Client: The target is an XRE family transcriptional regulator from Mycobacteriales: MVTTADPWEVIADTPEEAENLRLRSDLMIAIEQAIRSHGWSQKQAAKHLSITAPRMNDLLRGKIDKFSLDALVNLGAKLDLHLRITHVA

The starting nanobody is: QVQLVESGGGLVQAGGSLRLSCAVSGRIPLNYAMGWFRQAPGKEREFVATIISIGDKPLYADSVKGRFTISRDTAKNMVFLQMNSLKIEDTALYYCAVLEVGPSGGKLTADSAVYWGQGTQVTVSS

Consultant: All structures and changes in binding here are predictions, not measurements.

Client: Numbering sequentially along each chain, are Leu30Tyr in CDR1 and Leu59Ile in CDR2 good or bad for predicted binding?

Consultant: Bad. Binder Leu30 originally rests against target Met28, Glu32 and Gly62, while binder Leu59 covers target Pro7, Val10 and Ile11. The variant has no reliable placement, so contacts cannot show which substitution is responsible.

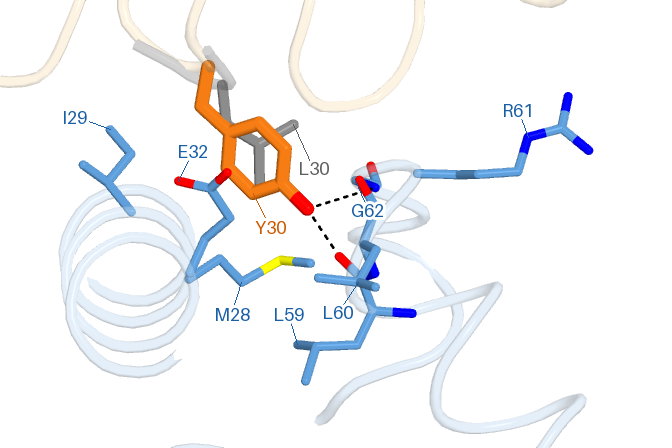
Leu30Tyr near target Met28, Glu32 and Gly62, with the old side chain gray, the new one orange and target residues blue. Here and below, any dashes link polar atoms that lie close in one sampled model; the description keeps to bonds found in a majority of the models.

Client: Would Pro103Tyr with Lys107Arg, both in CDR3, be a step backward?

Consultant: No, more like standing still in the predictions. Where proline only grazes the target, tyrosine lies against its Asp26, Ile29 and Ala30 and hydrogen-bonds to Gln33. Position 107 stays peripheral. The added contacts bring no net gain, so neither substitution stays.

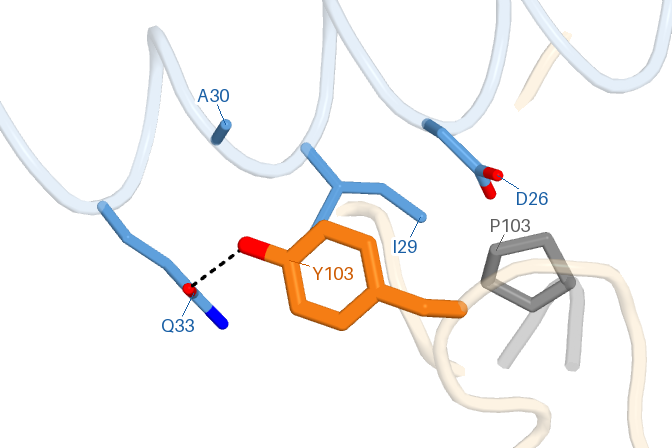
Pro103Tyr near target Asp26, Ile29, Ala30 and Gln33, with the old binder overlaid on the new pose.

Client: Is the variant with Leu30Val and CDR2's Ser53Ala a stronger binder than the running best?

Consultant: No, it is predicted to be weaker. Valine may be too short to replace leucine against target Met28, and alanine removes a hydroxyl near target Arg61 and Gly62. The pose is too uncertain to confirm either explanation.

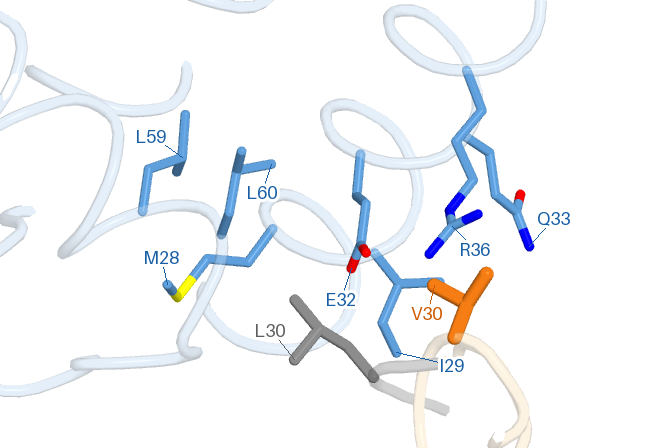
Leu30Val near target Met28, Ile29 and Glu32.

Client: If Asn31Gly in CDR1 and Gly106Arg in CDR3 were made, would binding suffer?

Consultant: No, predicted binding actually improves. Glycine gives up most of asparagine's contact with target Ile29, while arginine reaches target Asp6 and Arg22. The acidic Asp6 may suit it, despite the like charge of Arg22. Binder Phe47 also meets target Val2. Credit belongs to the pair, which enters the running best.

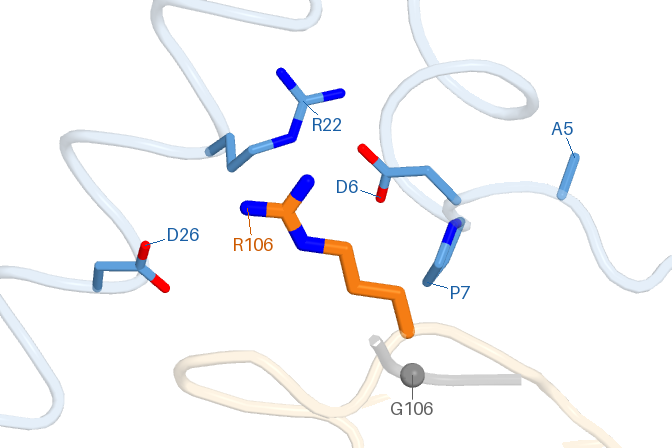
Gly106Arg near target Asp6, Pro7 and Arg22.

Client: Good or bad for binding: Lys57Val in CDR2?

Consultant: Neither, by prediction. Lysine leans on target Ile11, and valine adds Pro7 and Trp8, but binder Leu59 loses its hold on Ile11. These hydrophobic changes may cancel out. Lysine stays.

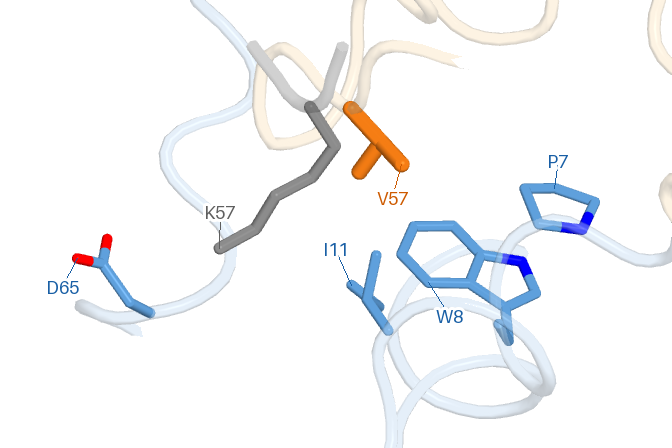
Lys57Val near target Pro7, Trp8 and Ile11.

Client: Would Gly55Lys in CDR2 with Arg106Asn be a step backward?

Consultant: Yes, predicted binding worsens greatly, and no dependable pose emerges. Binder Gly55 normally makes a backbone-to-backbone hydrogen bond with target Gly62, a close approach that may leave no room for lysine. Removing the arginine beside target Asp6 could also contribute.

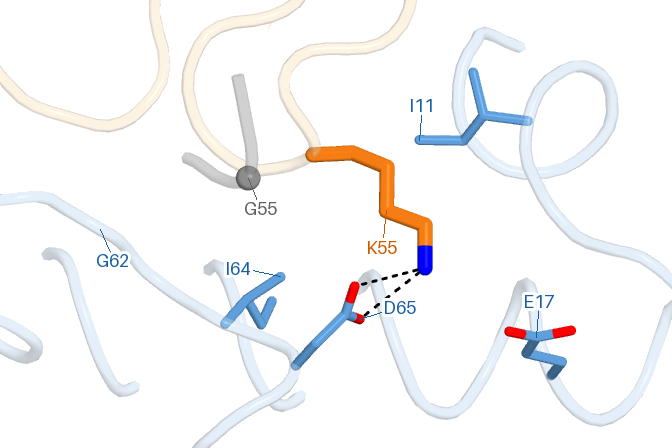
Gly55Lys near target Gly62, Ile64 and Asp65.

Client: Is the Ile52Arg variant, in CDR2, a stronger binder than the running best?

Consultant: No, weaker in the model. Both side chains touch target Pro7, but binder Leu59 loses target Ile11. A charged group probably suits this hydrophobic patch poorly.

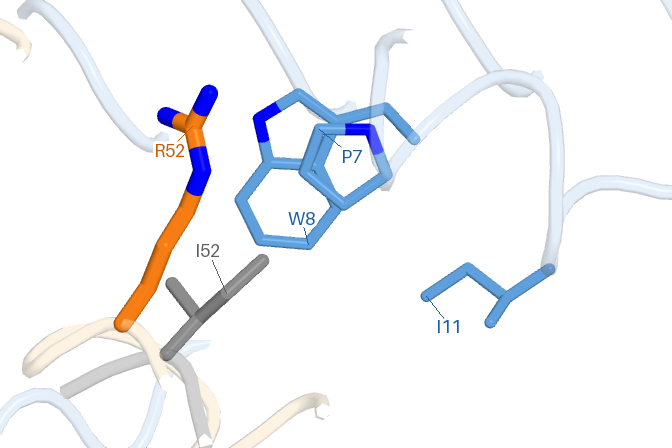
Ile52Arg near target Pro7, Trp8 and Ile11.

Client: If Ile52Leu and nearby Asp56Glu were made, would binding suffer?

Consultant: No, it is expected to improve. Leucine keeps target Pro7 and adds Trp8, perhaps because branching farther from the backbone fits better. Position 56 goes from brushing target Lys63 to having no steady partner, while binder Lys57 forms a salt bridge with target Asp65. Both substitutions carry forward, with their separate shares unknown.

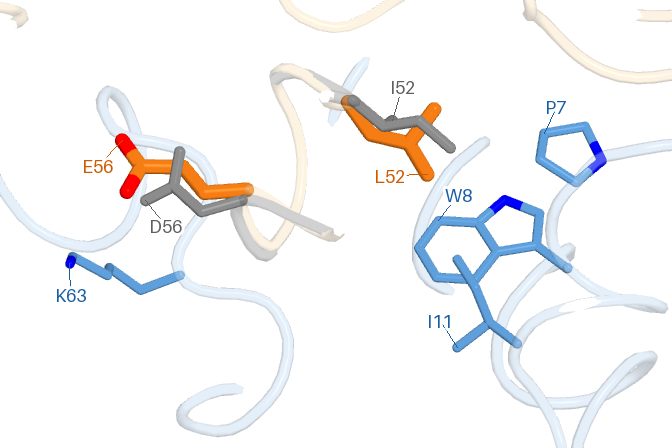
Ile52Leu and Asp56Glu with target Pro7, Trp8, Ile11 and Lys63.

Client: Good or bad for binding: Gly31Pro?

Consultant: Very bad, the prediction says, and the binder's placement becomes uncertain. Glycine only skims target Ile29, so lost contact seems an unlikely cause. Proline's rigid backbone may instead distort CDR1 beside binder Leu30.

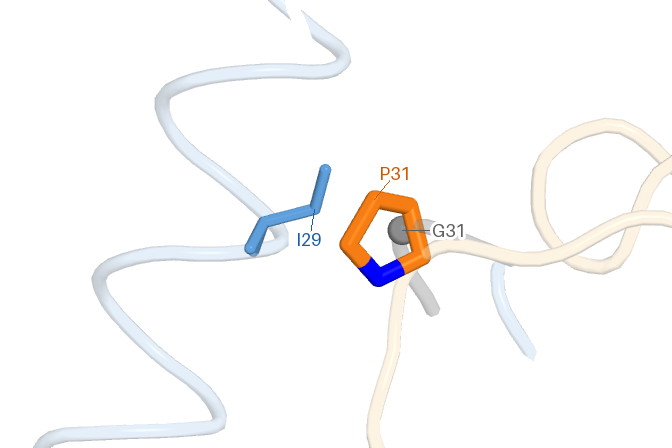
Gly31Pro near target Ile29.

Client: Would Leu30Phe with Arg106Lys be a step backward?

Consultant: Yes, modelled binding worsens. Phenylalanine retains leucine's contacts and adds target Ile29, Leu60 and Arg61, but binder Ile54 loses Ile29, suggesting that the ring competes with it. Position 106 makes only glancing contact here as either arginine or lysine, though its substitution may still matter.

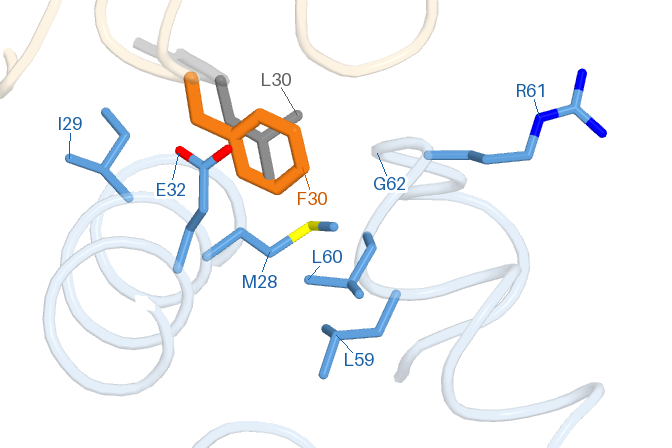
Leu30Phe near target Met28, Ile29, Glu32, Leu60, Arg61 and Gly62.

Client: Is the variant with Gly105Ser and Lys107Asn in CDR3 stronger than the running best?

Consultant: No, it is predicted to be equivalent. Serine loses glycine's faint contact with target Asp6, and asparagine largely gives up lysine's hold on target Thr3 and Thr4. Binder Arg106 settles against target Asp6 and Arg22, perhaps compensating. Neither substitution is kept.

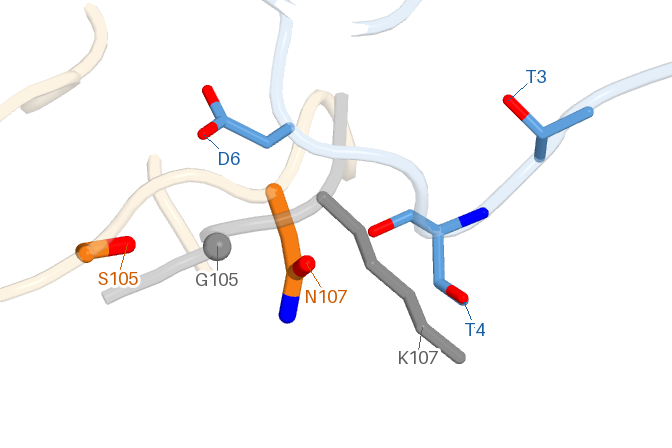
Lys107Asn and Gly105Ser near target Thr3, Thr4 and Asp6.

Client: If Ser53Arg were made, would binding suffer?

Consultant: No, computed binding improves. Serine only brushes target Arg61 and Gly62, whereas arginine hydrogen-bonds to the backbone of target Leu60. Its length probably lets it reach a carbonyl that serine cannot. Binder Ser104 also gains a backbone hydrogen bond to target Asp26, although binder Leu30 loses target Gly62. Arg53 joins the running best.

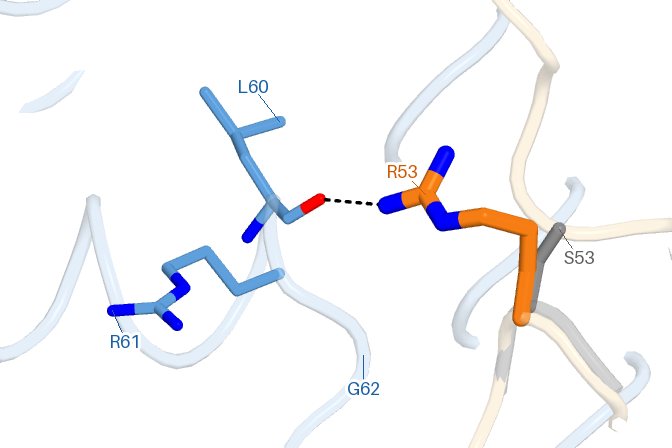
Ser53Arg near target Leu60, Arg61 and Gly62.

Client: Good or bad for binding: Gly31Ser with Pro103His?

Consultant: Bad, as modelled. Serine sits more firmly against target Ile29 than glycine, and histidine, like proline, only skims target Asp26 and Ile29. The bond from binder Ser104 to Asp26 disappears, which may account for the decline.

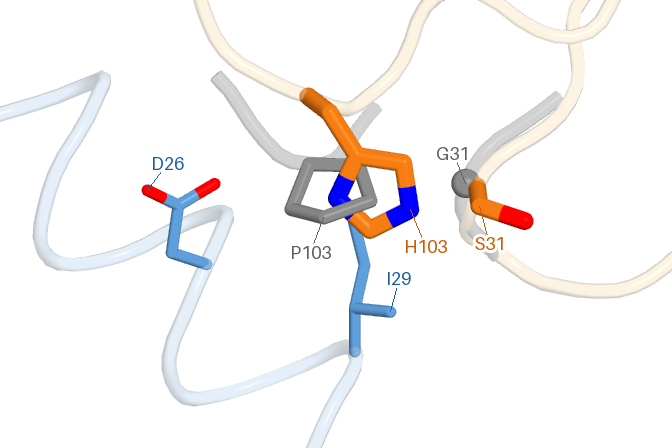
Pro103His and Gly31Ser near target Asp26 and Ile29.

Client: Would Arg27Ile in CDR1 with Gly102Val in CDR3 be a step backward?

Consultant: Yes, a large one by prediction. Isoleucine removes a like-charge pairing with target Arg36, but also most of the contact with it. Valine gains a hold on target Ile29, yet binder Ser104 again loses its hydrogen bond. Lost arginine packing or a stiffer CDR3 could be responsible.

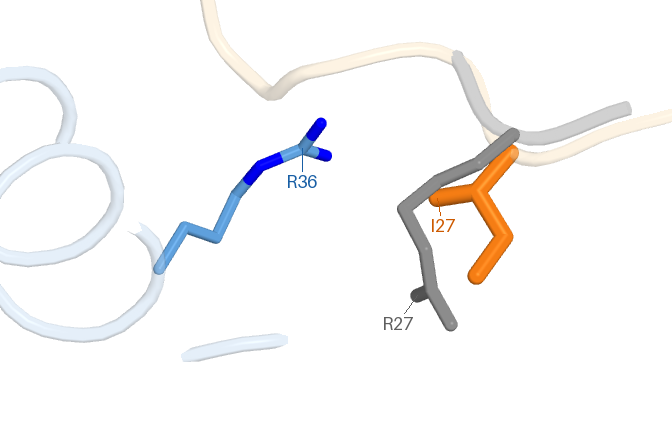
Arg27Ile near target Arg36.

Client: Is the Leu52Ile and Gly105Arg variant stronger than the running best?

Consultant: No, it is expected to be weaker. Isoleucine keeps target Pro7 but drops Trp8 and Ile11. Arginine reaches much farther than glycine, meeting target Asp6 and forming a salt bridge with Glu19, though close to positive Arg22. Binder Ser104 loses its bond too, and the losses apparently outweigh the bridge.

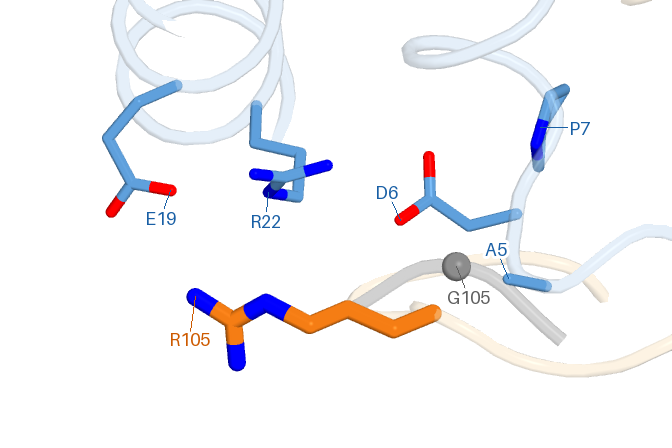
Gly105Arg near target Asp6, Glu19 and Arg22.

Client: If Ile54Trp were made in CDR2, would binding suffer?

Consultant: Yes, predicted binding suffers badly. Isoleucine nestles among target Trp8, Ser25, Met28, Ile29 and Ile64. Tryptophan touches all these plus Gly62, but its neighbors pay: binder Leu52 loses target Trp8, and binder Arg53 and Gly55 lose their hydrogen bonds to the target backbone. The bulky ring probably pries the loop away.

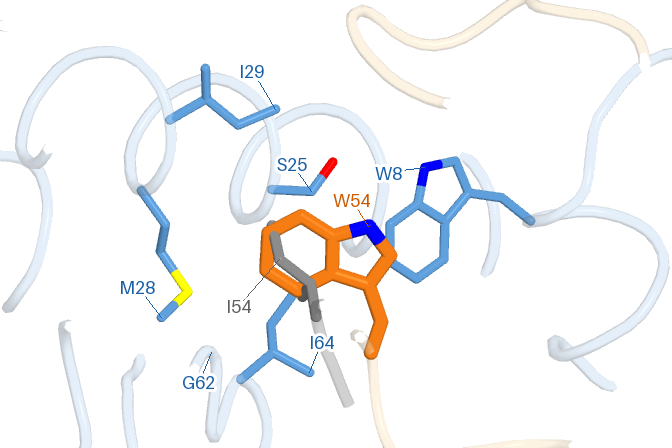
Ile54Trp among target Trp8, Ser25, Met28, Ile29, Gly62 and Ile64.

Client: Good or bad for binding: Pro103Tyr with Lys107Arg, on the current running best?

Consultant: Bad, in this prediction. Tyrosine again exceeds proline's light touch, resting on target Asp26 and Ile29 and bonding to Gln33. Arginine contacts target Thr4 just as lysine does. The contacts do not explain the decline, but the pair was neutral earlier, so its effect seems to depend on the surrounding sequence.

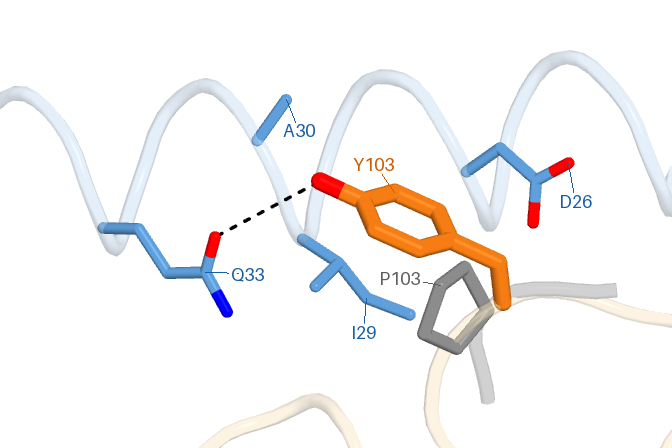
Pro103Tyr near target Asp26, Ile29, Ala30 and Gln33.

Client: Which design comes out best overall?

Consultant: The one carrying Asn31Gly, Ile52Leu, Ser53Arg, Asp56Glu and Gly106Arg. It is predicted to bind far better than the start, with moderate confidence in its interface: QVQLVESGGGLVQAGGSLRLSCAVSGRIPLGYAMGWFRQAPGKEREFVATILRIGEKPLYADSVKGRFTISRDTAKNMVFLQMNSLKIEDTALYYCAVLEVGPSGRKLTADSAVYWGQGTQVTVSS

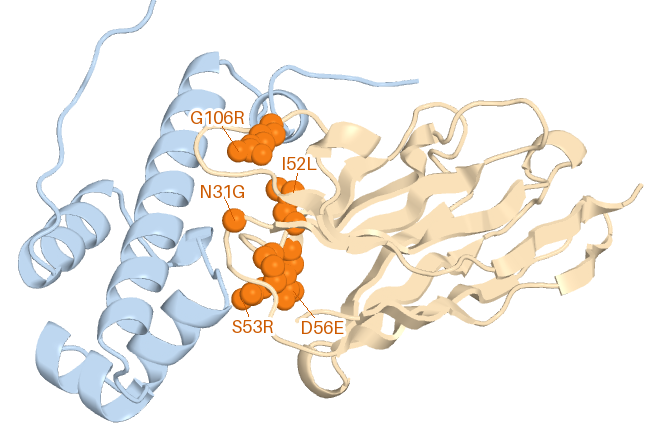
The final complex, with the target pale blue, the binder pale orange and side chains that differ from the start as orange spheres.

Client: What does this target want from a binder?

Consultant: The predictions favor medium-sized aliphatic side chains on its largely helical hydrophobic surface. Binder Ile54 sits among target Trp8, Met28, Ile29 and Ile64, binder Leu52 and Leu59 cover the patch around target Pro7 and Ile11, and binder Leu30 meets target Met28 and Glu32.

They also favor hydrogen bonds involving backbone: binder Arg53 to target Leu60, Gly55 to target Gly62, Leu30 to target Glu32 and Ser104 to target Asp26. Binder Gly31 and Arg27 are worth retaining, as is Arg106, although it has no firm final contact. Binder positions 57 and 107 look more tolerant.

The clearest things to avoid are tryptophan at binder position 54, arginine at 52 and proline at 31. Replacing Leu30 or Gly55 also fares poorly, though only paired substitutions support that. Extra contacts alone do not improve predicted binding, especially when they cost neighboring residues their own.